The target was TusB from Oceanospirillales, a subunit of a sulfurtransferase complex. Its binding site joined a helical surface, carrying aromatic, aliphatic and acidic side chains, to a strand whose backbone was available for hydrogen bonding. The binder was a nanobody of 124 residues. All structures and binding outcomes described here were computed, not measured.

Target sequence: MTTLHTINKPSQSSPALSYAQSALLPGDTLLFIEDGVFSLIENSQSCDIIKTLHDQHAITALLPDVRARGLNNRLPEWVTLVDYDRFVELTETHAKTLSWT

Starting nanobody: DVQLVESGGGLVQPGGSLRLSCAASGFTGGIYMMGWFRQAPGKEREFIGAIVWSSGSTYYAVSEKGRFTISRDNSKNTLYLQMNSLRPEDTAVYYCAALIYISGVRPSLLLLYWGQGTLVTVSS

Modelled complex:
Amino acid sequence: MTTLHTINKPSQSSPALSYAQSALLPGDTLLFIEDGVFSLIENSQSCDIIKTLHDQHAITALLPDVRARGLNNRLPEWVTLVDYDRFVELTETHAKTLSWT
Amino acid sequence: DVQLVESGGGLVQPGGSLRLSCAASGFTGGIYMMGWFRQAPGKEREFIGAIVWSSGSTYYAVSEKGRFTISRDNSKNTLYLQMNSLRPEDTAVYYCAALIYISGVRPSLLLLYWGQGTLVTVSS
Repeated sequence: MTTLHTINKPSQSSPALSYAQSALLPGDTLLFIEDGVFSLIENSQSCDIIKTLHDQHAITALLPDVRARGLNNRLPEWVTLVDYDRFVELTETHAKTLSWT
Repeated sequence: DVQLVESGGGLVQPGGSLRLSCAASGFTGGIYMMGWFRQAPGKEREFIGAIVWSSGSTYYAVSEKGRFTISRDNSKNTLYLQMNSLRPEDTAVYYCAALIYISGVRPSLLLLYWGQGTLVTVSS
């Protein structure tokens, strides 16, 4: 059974990503929401770290939060953008959802 | 315990309007997002739209053509769906869904809750 991990704070202001990273198991998904989407800005140090996880984990970001912050064209192509419908589906297909702050 | 209670469904003639409500109660953390889905008999669940609770920003399904409007009353923890120009194909059970943080757990849980649904029938 797999876990969905949501990250709602950027790595510059919170250890949320570090804590989630230490808890990742095979098949787990990362979903960046709220201000957490700032960690995915292309060419940032945090984005480079997250890219290393992409080989083994789905890396997703909530499209409404990306749009609200003007980031549509600032995230790398390998990040999957999801709307609310897909977010609901993710919570249904994973055994649990943990929120890291 | 968290409850989502939908109301406002019923029988309406084509071209008519209905306003659905979904009242959330019993939560200890904060509401992150709430949204509306519908399901007609024998059909898959269809996303209508959602609202980010703190900002009030709304997001609609790509297929939505502007007949439906989502809003909320933060003071009543209530989500609304205004449906105009209703057609027979809008006949379905309408469901409210909420993503709610659960406080007191570290890391926090973000849990999905569903209402029981309210039936909307559009017929002459």

Residues are numbered sequentially along each chain, without an antibody numbering scheme. At the start, binder M33, F37, F47 and A50 gathered around target Y84, while binder Y32, L99 and L110 met target F87. Binder F37, L112 and W114 covered target V88, and framework R45 formed a salt bridge with target E92. In CDR3, S108 and L110 made backbone hydrogen bonds with the target strand at S99 and T97.

In the first step, G35K in CDR1 and S108F in CDR3 were predicted to make the complex form far less readily. G35 had only grazed target Y84, and S108 had paired with the target strand. The variant could not be placed reliably. A long, charged lysine may not have fitted where glycine sat, but either change could have been responsible.

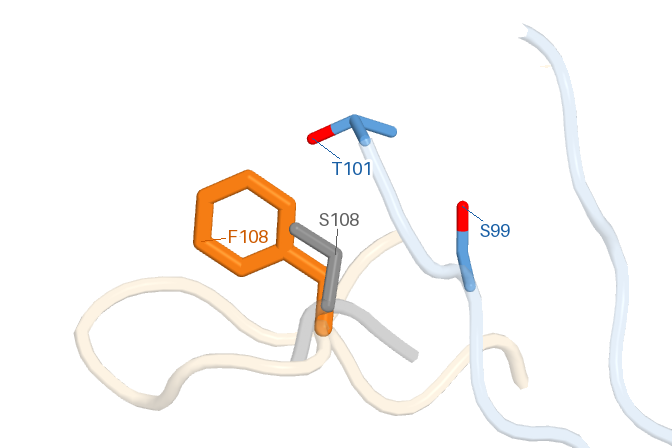
S108F beside target S99 and T101, with the old side chain gray, the new one orange and target residues blue. Throughout, dashed lines are the polar contacts of just the one model drawn; a bond that most other predictions lack is treated as absent in the text.

With A50K in CDR2 and L112F in CDR3, the modelled binder held the target far less firmly. A50 had rested against target Y84, and L112 against target V88 and E92. No dependable pose emerged, although both replacements were larger and might have crowded the helix.

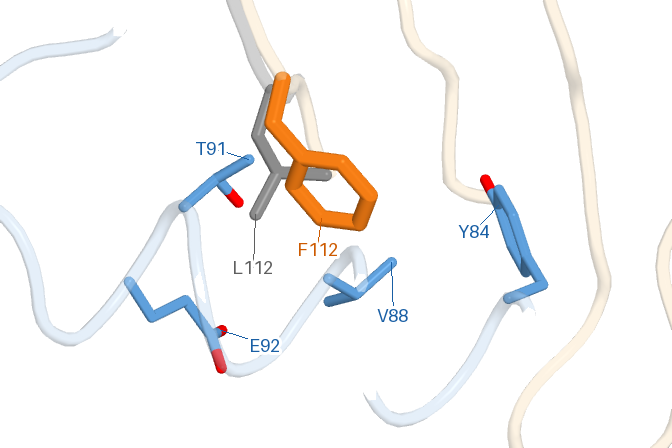
L112F, laid onto the earlier design's pose, near target Y84, V88, T91 and E92.

The third step combined Y32L in CDR1 with L99K in CDR3, which on this prediction made binding much weaker. Both original residues had touched target F87, and Y32 had also hydrogen-bonded to target D65. The new arrangement was uncertain, but a charge beside a phenylalanine ring would plausibly be costly to bury. The starting nanobody remained the best design so far.

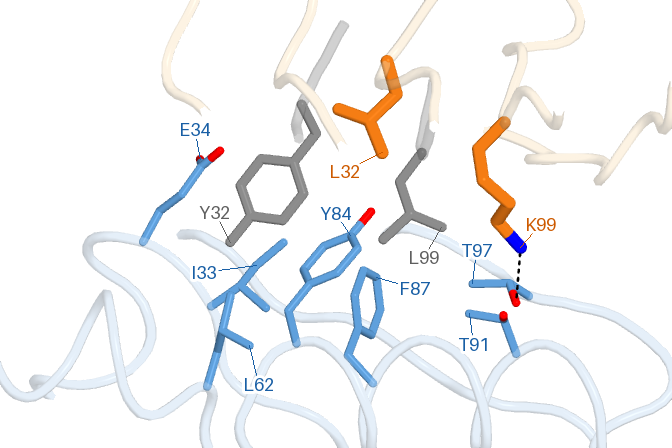
L99K and Y32L among target residues including I33, L62 and F87.

For predicted binding, the CDR3 changes L99I and L110M were highly beneficial. I99 kept the contact with target F87. M110 kept the backbone hydrogen bond to target T97, but packed against target T97 and S99 where leucine had met F87. Flexible, unbranched methionine may have lain more comfortably along the strand, though neither change was tested alone. Both were carried forward.

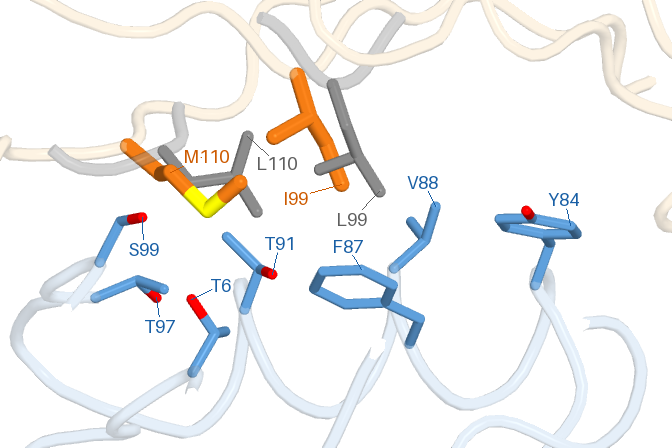
L110M and L99I with target residues including F87, T97 and S99.

As a variant of this new best design so far, A50V with P107K was predicted to be a far weaker binder. A50 had adjoined target Y84, and P107 in CDR3 had lain against target L98 and W100. With no trustworthy pose, crowding by valine and loss of proline's rigid, nonpolar ring both remained possible causes.

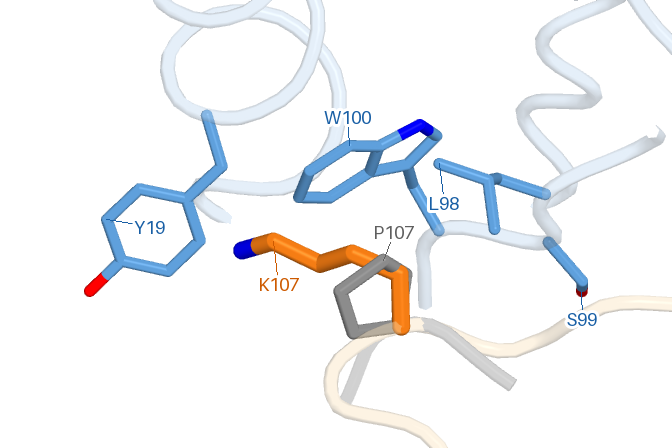
P107K, laid onto the earlier design's pose, near target Y19, L98, S99 and W100.

After L109N and L112K in the sixth step, the complex was expected to form much less readily. Position 109 in CDR3 only skimmed the target strand before and after. K112 gained a salt bridge with target E92 but lost leucine's contact with target T91. An exposed ion pair often yields little net energy, and it may not have repaid the lost nonpolar packing.

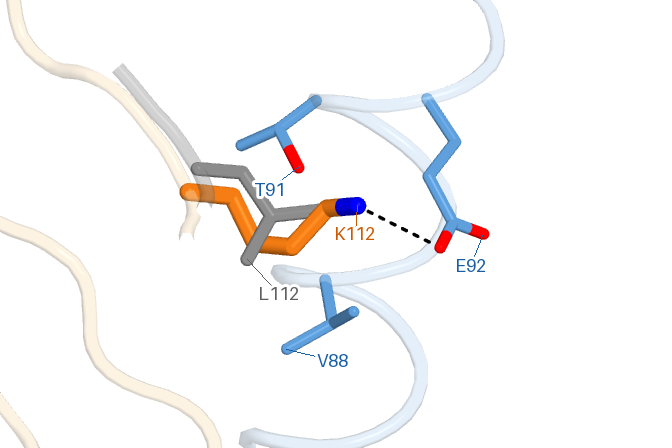
L112K beside target V88, T91 and E92.

Carrying Y32G and L112T, the binder held the target far less firmly in the model. Y32 had covered target I33 and F87, and L112 had spanned target V88, T91 and E92. The variant had no reliable placement, perhaps because both changes stripped nonpolar surface from the interface.

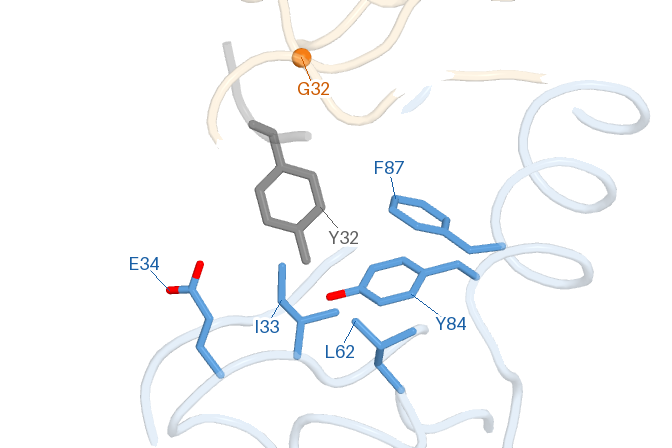
Y32G near target I33, E34, L62, Y84 and F87.

The eighth step, Y32L with P107A, made computed binding much weaker. L32 still reached target F87 but no longer I33, while A107 still reached target W100 but no longer L98. Each smaller residue thus preserved only part of the original packing, suggesting that hydrophobic character was insufficient without the size and shape to span the surface.

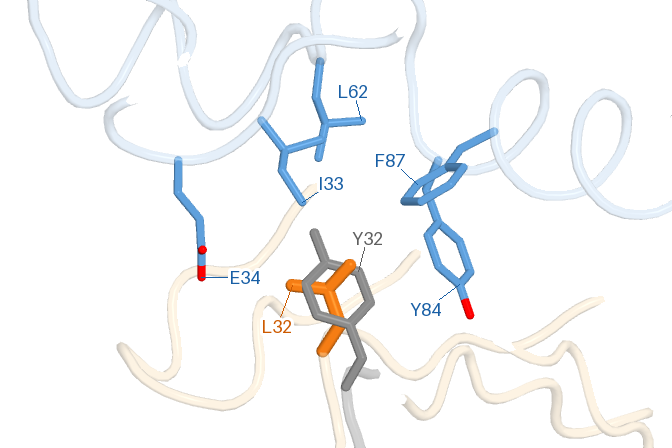
Y32L with target residues including I33 and F87.

As far as modelled binding went, L109Q with M110L was strongly detrimental. Q109, like leucine, made only glancing contact. L110 touched target T6 but lacked methionine's packing on target T97 and S99 and its backbone hydrogen bond. Leucine had supported that bond in the starting design, so its loss may have depended on the neighboring changes.

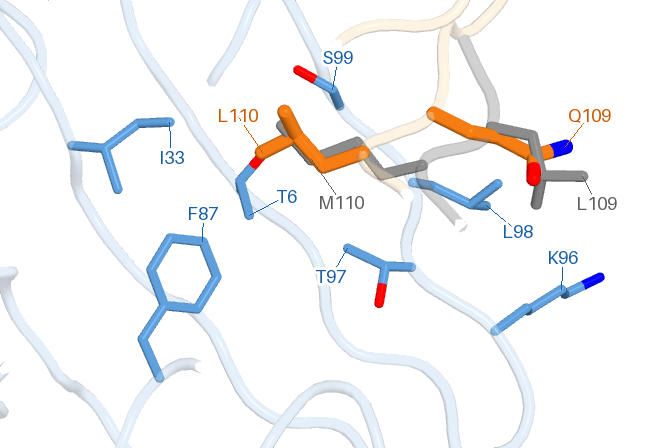
M110L and L109Q with target residues including T6, T97, L98 and S99.

The tenth step, V52W in CDR2 with I99V, gave a far weaker predicted binder than the best design so far. V52 had packed against target Y84, and I99 against target F87. The new contacts could not be established. Tryptophan added considerable bulk and valine shortened a hydrophobic contact, either of which might have upset the fit.

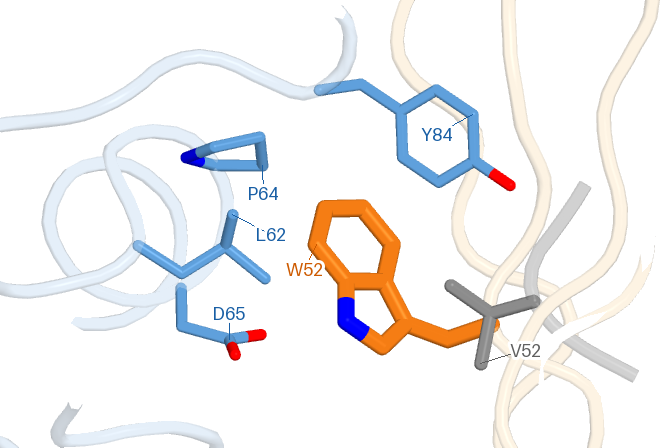
V52W near target L62, P64, D65 and Y84.

With Y32D and P107S, the complex was predicted to assemble far less readily. The original rings had met hydrophobic target residues, I33 and F87 for tyrosine and L98 and W100 for proline. No convincing pose was found, and small polar side chains were probably poor partners for those patches.

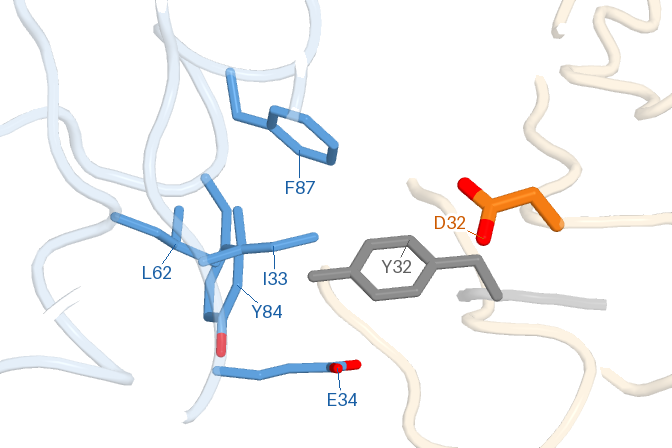
Y32D among target residues including I33, E34 and F87.

In the twelfth step, Y32L and V52W left the modelled binder holding the target much less firmly. L32 again kept target F87 and lost I33. W52 lay against target L62 and P64 instead of Y84. Additional contacts appeared elsewhere, including binder M33 with target F87, but apparently did not compensate.

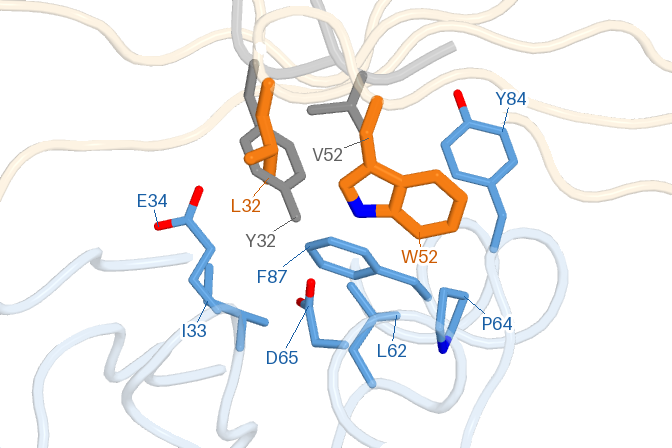
Y32L and V52W with target residues including I33, L62, P64, Y84 and F87.

On the next prediction, M33F in CDR1 with L112G made binding far weaker. F33 retained target Y84 and also reached V88, whereas G112 gave up leucine's packing on the helix and merely brushed target T91. Removing the leucine side chain was a plausible cause, although the bulkier ring at position 33 could also have contributed.

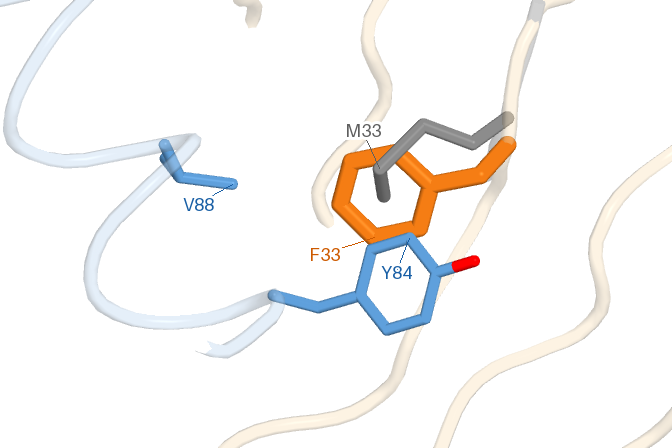
M33F beside target Y84 and V88.

The fourteenth step, L109F with M110H, was very detrimental to predicted binding. F109 remained at the margin of the interface. H110 formed hydrogen bonds with target T6 and S99, replacing methionine's packing and its backbone bond to target T97. Polar groups must shed water to make such bonds, which may have made this a poor exchange.

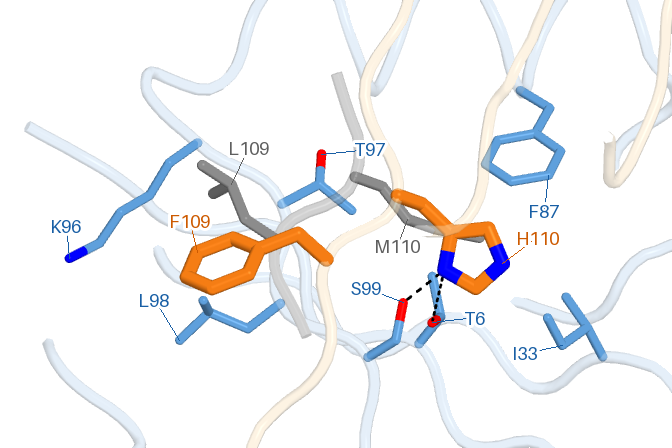
M110H and L109F with target residues including T6, T97, L98 and S99.

Relative to the best design so far, the Y32I and L112I variant was computed to be a much weaker binder. I32 made no lasting contact with the target, and I112 kept target V88 and T91 but lost E92. Binder Y101 and M110 also stopped packing against target S99, suggesting that the disturbance spread to the strand.

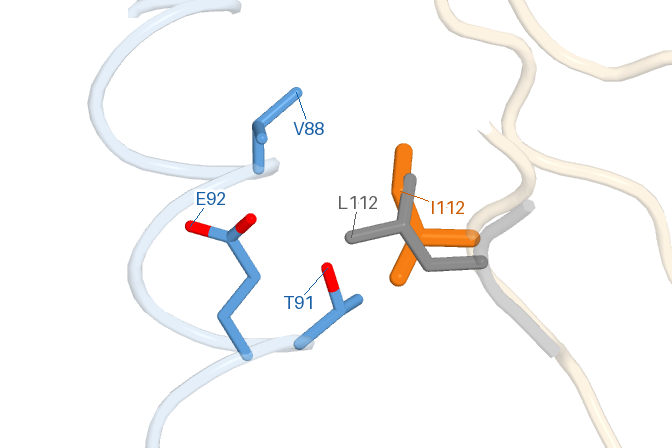
L112I beside target V88, T91 and E92.

After M33V in CDR1 and R106G in CDR3, the complex was predicted to form more readily. V33 packed against target Y84 as methionine had, and position 106 had no persistent target contact in either form. The contacts therefore did not explain the gain, and neither change could be credited alone. Both were carried forward.

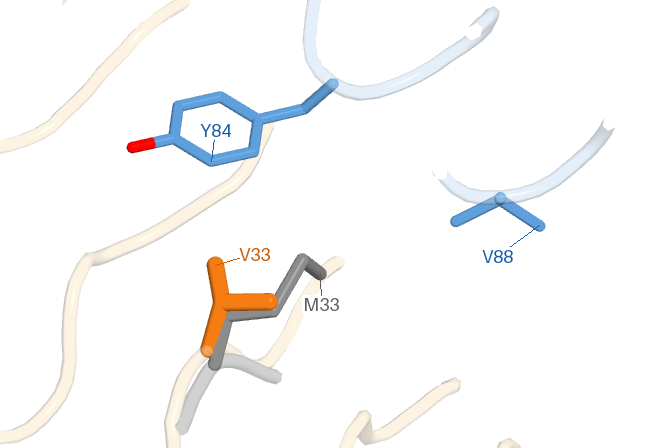
M33V beside target Y84 and V88.

With I99D and L109T added to that design, the binder was expected to hold the target far less firmly. I99 had packed against target F87, and L109 by now rested on target L98. The variant could not be positioned with confidence. Like the earlier lysine at position 99, aspartate may have put a charge where a nonpolar group was needed.

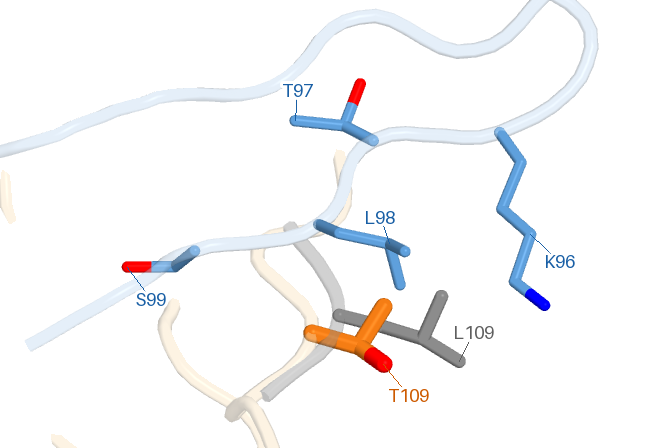
L109T near target K96, T97, L98 and S99.

The best design overall came from the sixteenth step and carried M33V, L99I, R106G and L110M. It was predicted to bind far better than the starting nanobody, with a confidently modelled interface.

Final nanobody: DVQLVESGGGLVQPGGSLRLSCAASGFTGGIYVMGWFRQAPGKEREFIGAIVWSSGSTYYAVSEKGRFTISRDNSKNTLYLQMNSLRPEDTAVYYCAAIIYISGVGPSLMLLYWGQGTLVTVSS

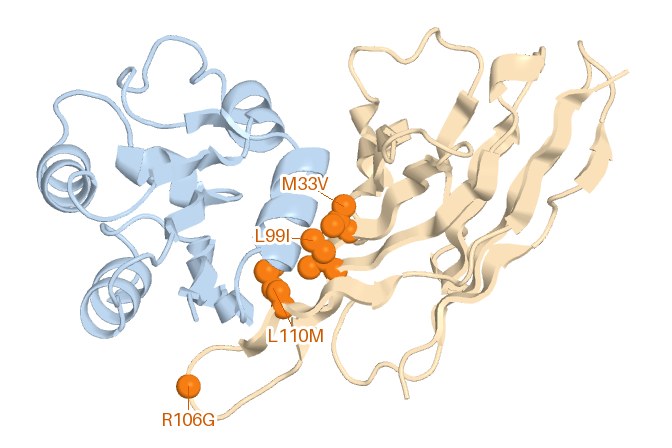
The whole final complex, with the target pale blue, the binder pale orange and side chains that differ from the start as orange spheres.

The predictions favored a binder that covered the target's helical surface with closely fitted, largely nonpolar side chains. Target Y84 was surrounded by binder V33, F47, A50, V52 and Y59. Target F87 was met by an aromatic residue at binder position 32 and an aliphatic one at 99, with Y32 also reaching target I33. Binder L112 spanned target V88, T91 and E92, supported by framework F37 and W114 and the R45 salt bridge. Along the target strand, the favored binder made backbone hydrogen bonds through S108 and a flexible methionine at 110, and laid P107 against target L98 and W100.

The predictions disfavored variants with a charge at binder position 99, larger residues at 50 or 52, or any tested replacement of Y32, P107 or L112. Because the changes came in pairs, these preferences remained inferences about individual positions. They also argued against trading established hydrophobic packing or backbone pairing for a new salt bridge or side-chain hydrogen bond.